# Designing a minibinder for a bacterial CENP-V/GFA domain-containing protein

Target sequence: MPQKYIGSCHCGAVAFETELDTASCITCNCSMCGRAGTVLSFVPENAFHLQKGADELTDYLFHKEHIHHVFCQTCGIKPFAYAKGENGETTYAVNLRCLENLDIDSLTPQKVDGKSY

Starting binder: DNDKKKEKIAKFRKIFFEAFQKAIKKIKKNGGKGKDAKEKMQKIHEQLKEVMKKFAKQLGGVNDKELERVFEQFKIQMEGILLFI

Structure prediction before any mutation:
């Protein structure tokens, strides 16, 4: 069942709320995900709300510019990424490591072999 | 009883994810952006949904609305993987 979470970067300059189910999470061995160390869950636009720090994000242009890999410009944490899906609505890739009151070690993410994609 | 249901749903989620990952590798190798690729993934999704419904009937106590919610969450994750990875 989806539940509400509050998330942030390390320094607190970027903060958001999201509604997601942590049973549905992944890790990926691709170059971006592997280096960022993210544990991801994807949510539709209506389940993600940036509360603070829209102007505190650095947007990294990588390979395909339709995917916004954003980082806190102060502390360097990657709290989420976003891209427009096929339905024209934004989809968010949420870094579950940034969620408050979530025991990240209790999760069993599915391992995506993104290197082979 | 709820714990056993959760465990079986987790097993099906894992099986579906592995099948999905094989399909996405083929789509990405073939360029990955065609309308035909999305239609193929949607057909696979519907087939997996029917398998899940049959399994849930064998369990007893998991209604169609519960399965639809689980499957909708799985669809969101599959589409996210296709979009970002």
């Amino acid at each position: 069942m989806p539940q509400k979470y509050i998330g942030s970067c390390h320094c607190g300059a970027v903060a958001f709320e999201t509604e997601l189910d942590t049973a549905s999470c992944i890790t990926c061995n691709c170059s971006m995900c592997g280096r960022a160390g993210t544990v991801l869950s994807f949510v539709p636009e209506n389940a993600f709300h940036l509360q603070k720090g829209a102007d505190e994000l650095t947007d990294y242009l990588f390979h395909k510019e339709h995917i916004h890999h954003v980082f806190c410009q102060t502390c360097g944490i990657k709290p989420f990424a976003y891209a427009k899906g096929e339905n024209g609505e934004t989809t968010y890739a949420v870094n579950l490591r940034c969620l408050e009151n979530l025991d990240i070690d209790s999760l069993t993410p599915q391992k995506v072999d993104g290197k082979s994609y | 009883d709820n714990d056993k249901k959760k465990e079986k749903i987790a097993k099906f989620r894992k099986i579906f994810f592995e099948a999905f990952q094989k399909a996405i590798k083929k789509i990405k190798k073939n360029g990955g952006k065609g309308k035909d690729a999305k239609e193929k993934m949607q057909k696979i999704h519907e087939q997996l949904k029917e398998v899940m419904k049959k399994f849930a009937k064998q369990l007893g106590g998991v209604n169609d609305k519960e399965l639809e919610r689980v499957f909708e969450q799985f669809k969101i994750q599959m589409e996210g993987i296709l979009l970002f990875i």

Every structure here is computed, and every verdict on binding comes from those models rather than from measurement.

## K28Q, R69W, I76L and L83S

What do these replacements in binder helices 1 and 3 do?

Result: The variant is predicted to destabilize the complex, so the starting design remains the template. Binder Trp69 gains a hydrogen bond to target Asp21. However, small, polar Ser83 gives up leucine's packing against target Ala83, Lys84 and Gly85, making only a backbone hydrogen bond to target His66. The lost packing may outweigh the new bonds.

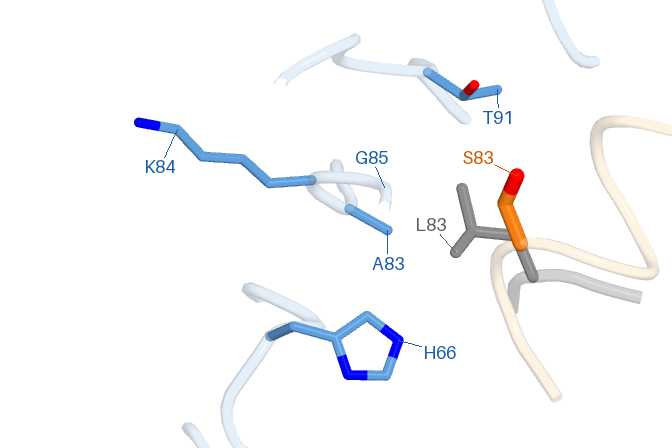
L83S near target His66, Ala83 and Gly85, with the old side chain gray, the new one orange and target residues blue. Only one of the repeated predictions is pictured each time, with dashes for its possible hydrogen bonds; the text goes by what most predictions agree on, which may be fewer bonds.

## G34P, E72R, Q73D and F84M

How does the binder take changes in helices 2 and 3?

Result: Together they are predicted to stabilize the complex, and this variant becomes the template. Binder Asp73 hydrogen-bonds to target Ser24, which glutamine only grazed. Flexible Met84 fills the same largely hydrophobic pocket as phenylalanine, lined by target Phe42, Ile67, Ala81, Tyr82, Ala83, Thr91 and Ala93. Binder Pro34 and Arg72 make no lasting contact. No single replacement can be credited.

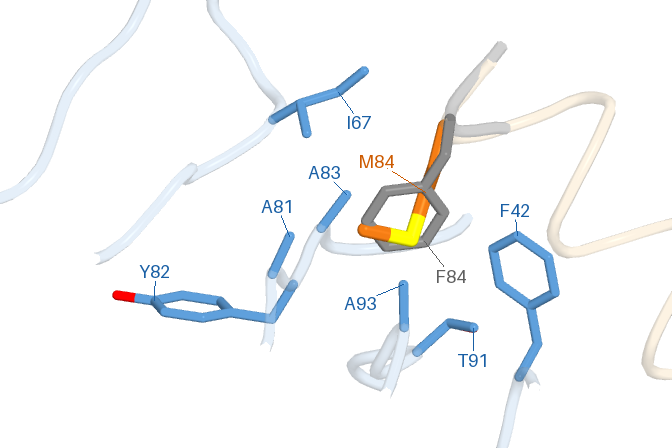
F84M among target Phe42, Ile67, Tyr82 and Ala93.

## F17L, Q21R, K25S and G80Y

What if helix 1 is resurfaced and helix 3 gains a tyrosine?

Result: The binder shifts, and the changes are predicted to destabilize the complex greatly. Binder Arg21 loses glutamine's hydrogen bonds to target Tyr117 and the backbone of Lys111 and Asp113, while Ser25 loses lysine's salt bridge to target Asp113. Binder Tyr80 reaches into the pocket, possibly crowding it.

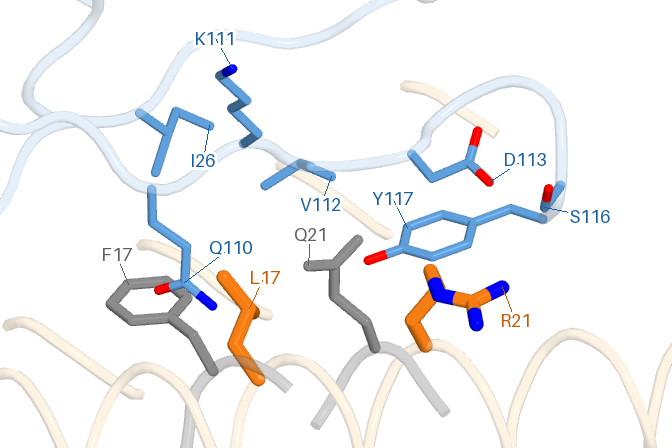
Q21R and F17L beside target Gln110, Asp113 and Tyr117.

## Q21L, R69S, I76L and M84E

How does swapping polar and nonpolar side chains play out?

Result: This set is predicted to destabilize the complex severely. Binder Glu84 abandons methionine's packing, probably because burying a charge in that pocket is costly. In helix 1, Leu21 still touches target Val112 but cannot make glutamine's side-chain hydrogen bonds.

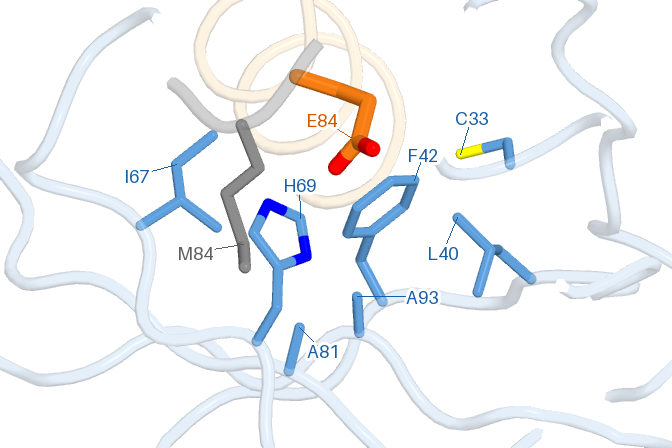
M84E near target Leu40, Phe42 and Ile67.

## R13E and Q77F

What follows from a charge reversal in helix 1 and an aromatic ring in helix 3?

Result: The pair is predicted to destabilize the complex greatly. Binder Glu13 loses arginine's hydrogen bond to target Ser24. Binder Phe77 adds packing on target Cys25 and Ile26 but forfeits glutamine's bond to the target's Phe42 backbone. More contact need not mean a better fit.

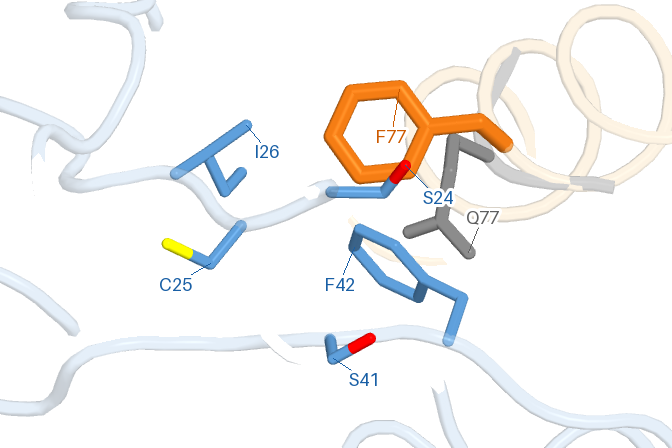
Q77F beside target Ser24, Ile26 and Phe42.

## F17H, K38E, L83W and M84G

What happens with replacements in all three helices?

Result: The binder moves, and the variant is predicted to destabilize the complex sharply. Binder Gly84 has no side chain for the pocket, and Trp83 takes over only some of methionine's contacts. Binder His17 loses phenylalanine's packing on target Ile26 and Gln110, and Glu38 ends the salt bridge to target Glu86.

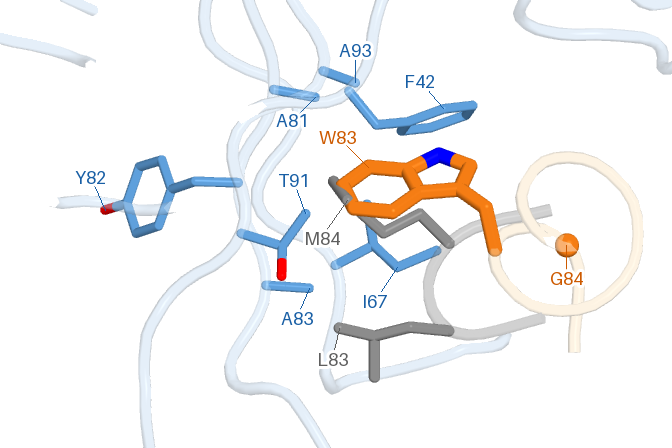
L83W and M84G near target Phe42, Ile67 and Tyr82.

## I24F, G80W, I81K and M84F

How does the interface respond to extra aromatics and a lysine?

Result: They are predicted to destabilize the complex greatly, again with a shifted binder. Binder Trp80 occupies the pocket, apparently displacing Phe84, which fit there in the starting design. Charged Lys81 loses isoleucine's hydrophobic packing on target Ile26, Phe42, Val112 and Tyr117.

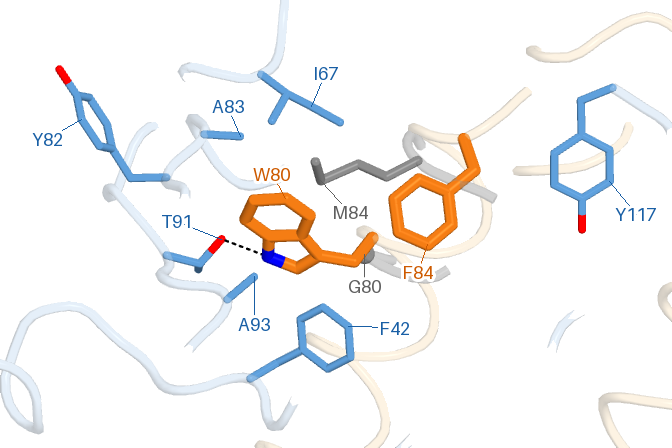
M84F and G80W near target Phe42, Ile67 and Tyr117, with the old binder overlaid on the new pose.

## F20I, D73N, Q77I and I85Q

What comes of altering the binder's final residue along with helices 1 and 3?

Result: The combination is predicted to destabilize the complex substantially. Polar Gln85 keeps target Tyr117 and gains a backbone bond to target Lys64, but loses isoleucine's contact with target Cys28. Binder Ile77 trades the bond to the target's Phe42 backbone for packing on Ile26. Either exchange could contribute.

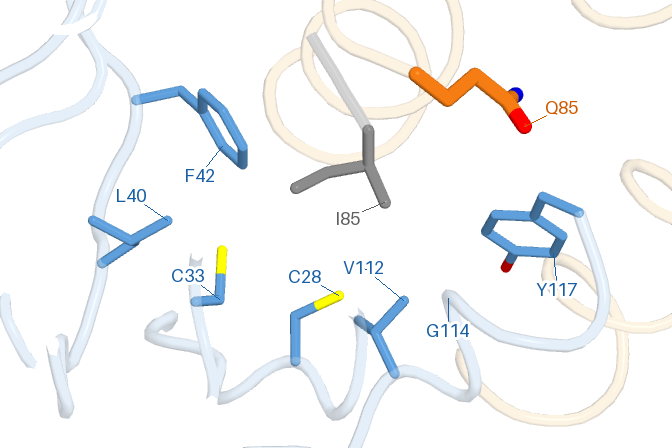
I85Q near target Cys28 and Tyr117.

## R13Y, I24L, K25E and I81A

What if helix 1 loses positive charge while position 81 shrinks?

Result: The variant is predicted to destabilize the complex. Binder Tyr13 packs on target Ala23 and Ser24 in place of arginine's hydrogen bond. Binder Glu25 loses the salt bridge to target Asp113, and Ala81 seems too short to cover isoleucine's hydrophobic patch.

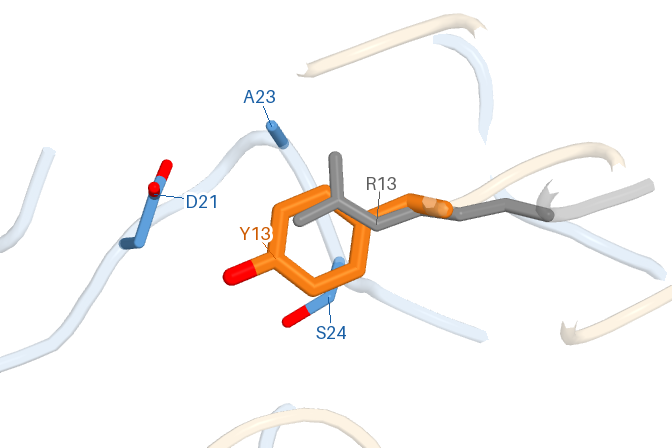
R13Y beside target Asp21, Ala23 and Ser24.

## F20H and Q77F

How does Phe77 fare with a different partner in helix 1?

Result: This pairing is predicted to destabilize the complex. Binder Phe77 again trades a hydrogen bond for packing, and His20 makes no lasting contact. Binder Gln21 and Lys25 also lose their bonds to target Asp113, hinting that helix 1 sits less well.

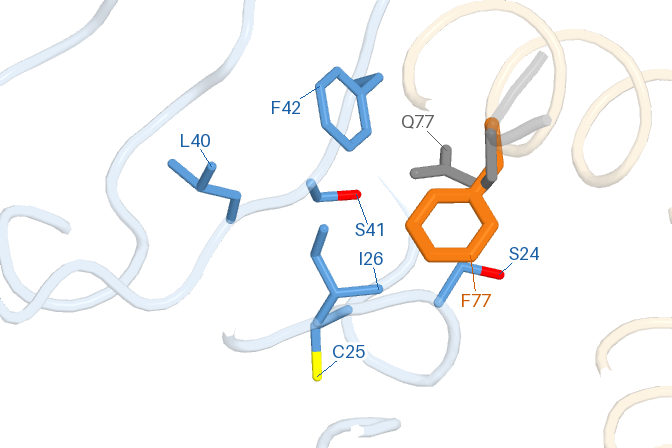
Q77F beside target Cys25, Ile26 and Phe42.

## K25E, K28D, D73L and L82I

What is the effect of making helix 1 more acidic?

Result: These replacements are predicted to destabilize the complex. Binder Glu25 puts a like charge beside target Asp113, probably turning attraction into repulsion. Binder Asp28 loses lysine's packing and hydrogen bond with target Tyr117, and Leu73 drops the bond to target Ser24.

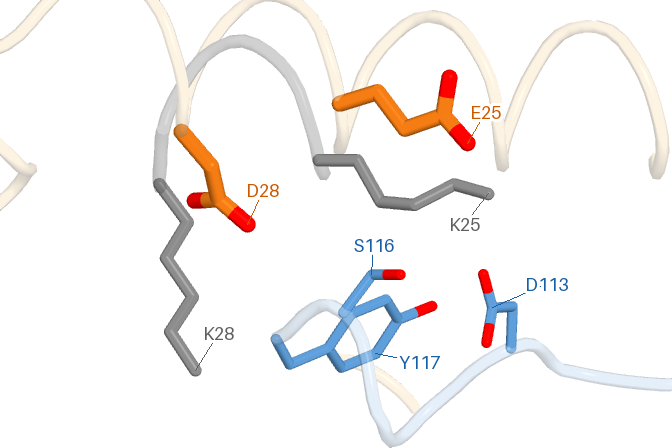
K28D and K25E near target Asp113, Ser116 and Tyr117.

## K28F and G80A

What do a ring in helix 1 and a methyl group in helix 3 bring?

Result: The two are predicted to destabilize the complex. Binder Phe28 packs on target Tyr117 without lysine's hydrogen bond to its backbone. Binder Ala80 touches target Phe42, while Asp73 and Gln77 lose contacts with target Ser24. Even a methyl group may nudge the helix.

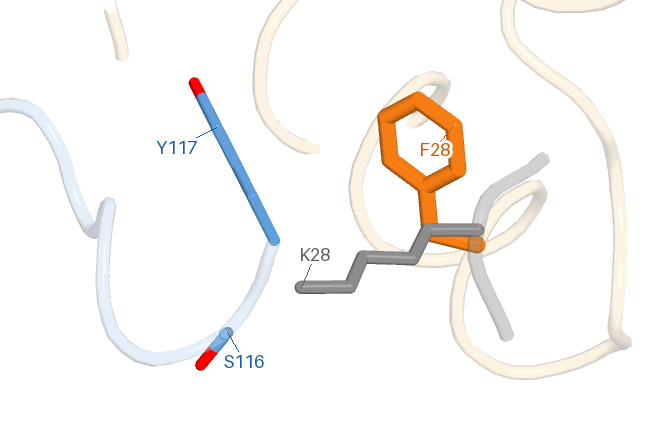
K28F beside target Ser116 and Tyr117.

## R13H and I81T

How do histidine in helix 1 and threonine in helix 3 perform?

Result: They are predicted to destabilize the complex. Binder Thr81, smaller and more polar than isoleucine, keeps target Val112 but loses Ile26, Phe42 and Tyr117, a plausible cause. Binder His13 exchanges arginine's hydrogen bond to target Ser24 for packing.

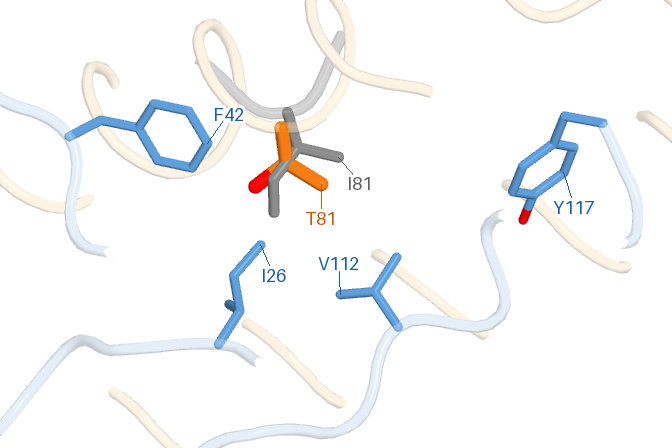
I81T among target Ile26, Phe42, Val112 and Tyr117.

## L82E and I85R

What happens when the binder's tail gains charged side chains?

Result: The variant is predicted to destabilize the complex. Like glutamine before it, binder Arg85 gains a backbone bond to target Lys64 but loses target Cys28, suggesting that this spot prefers a hydrophobic residue. Binder Glu82 makes no lasting contact, though leucine had little to lose.

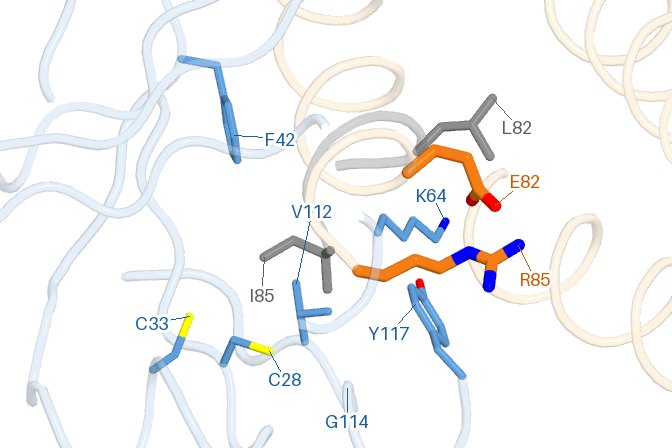
I85R and L82E near target Cys28, Lys64 and Tyr117.

## K14R and E50R

What do arginines in helices 1 and 2 do?

Result: The pair is predicted to stabilize the complex, giving a new template. Binder Arg14 keeps lysine's packing on target Gln110, bonds to it through its own backbone, and hydrogen-bonds to the target's Thr108 backbone. These bonds may help, although an indirect effect of Arg50, which has no steady target contact, cannot be excluded.

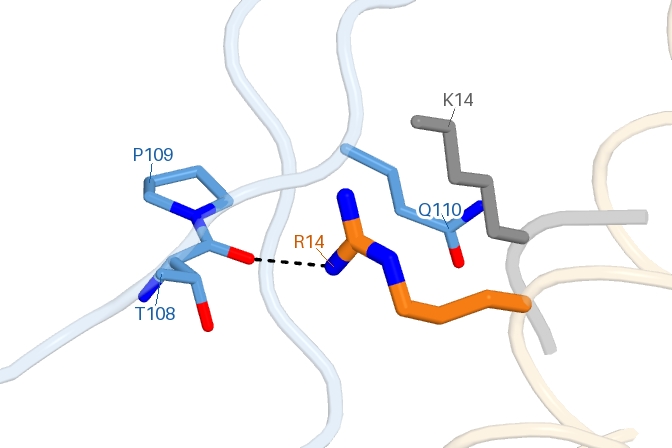
K14R beside target Thr108, Pro109 and Gln110.

## I24V and Q77M

How do valine in helix 1 and methionine in helix 3 work together?

Result: They are predicted to destabilize the complex. Binder Val24 touches target Tyr117, and Met77 gains target Ile26 while losing glutamine's packing and hydrogen bond with Phe42. Binder Arg13 and Arg14 also lose their hydrogen bonds to the target, so the cause is unclear.

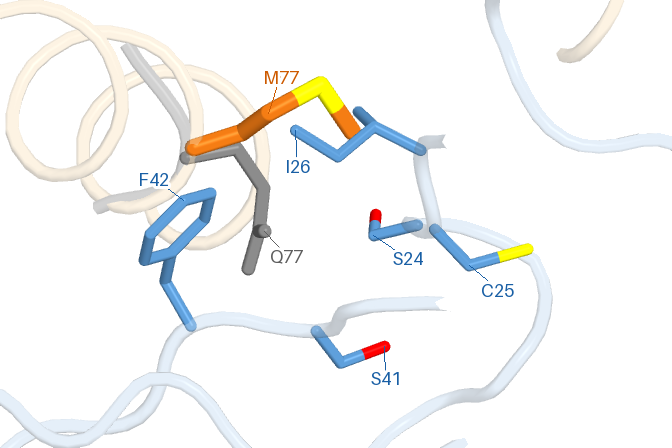
Q77M near target Ser24, Ile26 and Phe42.

## R69N, I76M, Q77M and E79R

What if Met77 comes with other replacements along helix 3?

Result: This set is predicted to stabilize the complex and becomes the template. Binder Met76 extends isoleucine's packing on target Phe42 and Pro44 to Val43 and Thr91, perhaps compensating as Met77 leaves Phe42 for Ile26. Binder Asn69 adds a hydrogen bond to target Asp21, while Arg79 only brushes target Asn87. The gain comes despite binder Arg14 losing its contacts.

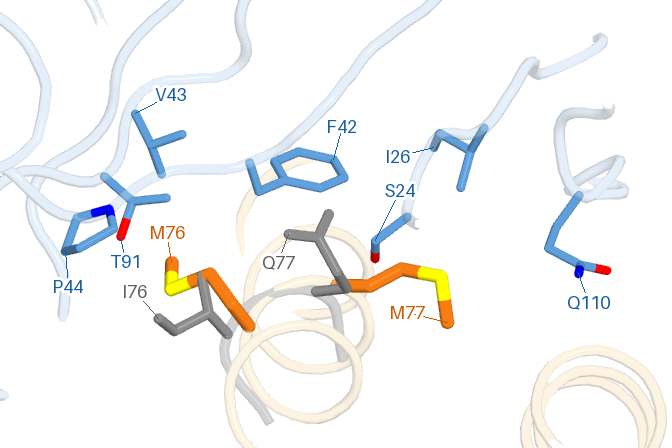
I76M and Q77M near target Ile26, Phe42, Pro44 and Thr91.

## R13L, F17Q, K28A and M84L

What follows from leucine at position 84 alongside changes in helix 1?

Result: The variant is predicted to destabilize the complex greatly and is not kept. Binder Leu84 touches target Leu40 and Phe42 but leaves most of methionine's pocket, suggesting that shape matters as well as hydrophobicity. Binder Gln17 also loses phenylalanine's packing on target Lys111 and Val112.

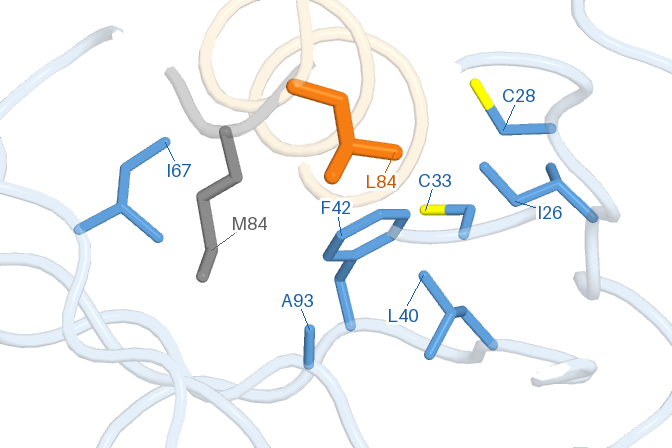
M84L near target Leu40, Phe42 and Ile67.

## The final design

The best design carries K14R, G34P, E50R, R69N, E72R, Q73D, I76M, Q77M, E79R and F84M. It is predicted to form a far more stable complex than the starting binder, with a confidently modelled interface.

Final binder: DNDKKKEKIAKFRRIFFEAFQKAIKKIKKNGGKPKDAKEKMQKIHEQLKRVMKKFAKQLGGVNDKELENVFRDFKMMMRGILLMI

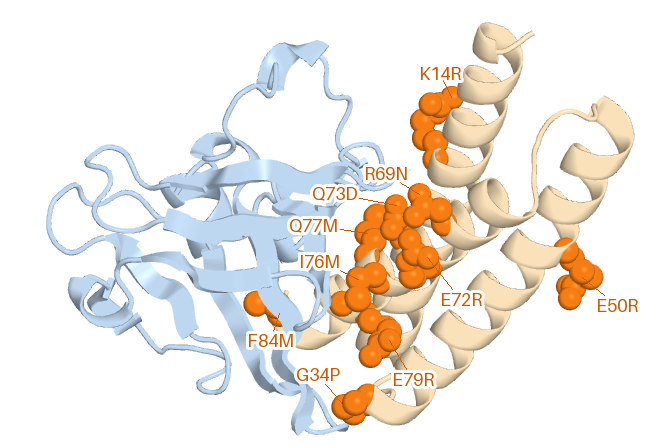
The final complex, with the target pale blue, the binder pale orange and side chains that differ from the start as orange spheres.

## What this target wants

Because replacements came in groups, these preferences are inferences. The predictions favor a hydrophobic end to binder helix 3: methionine or phenylalanine at 84 for the pocket around target Phe42 and Ile67, supported by Ile81, Leu83 and Ile85, with glycine at 80 leaving room. Further along, they favor Met76 and Met77 together, accompanied by polar Asn69 and Asp73 near target Asp21 and Ser24.

On helix 1, they favor aromatic Phe17 against target Gln110 to Val112, Gln21 hydrogen-bonding to the target's backbone and Tyr117, Lys25 pairing with target Asp113, and Lys28 lying against target Tyr117. In helix 2, Lys38 complements target Glu86.

The predictions disfavor bulk at binder position 80, small or polar residues at 81, polar residues at 85, phenylalanine at 77, glutamate, glycine or leucine at 84, and negative charge facing target Asp113.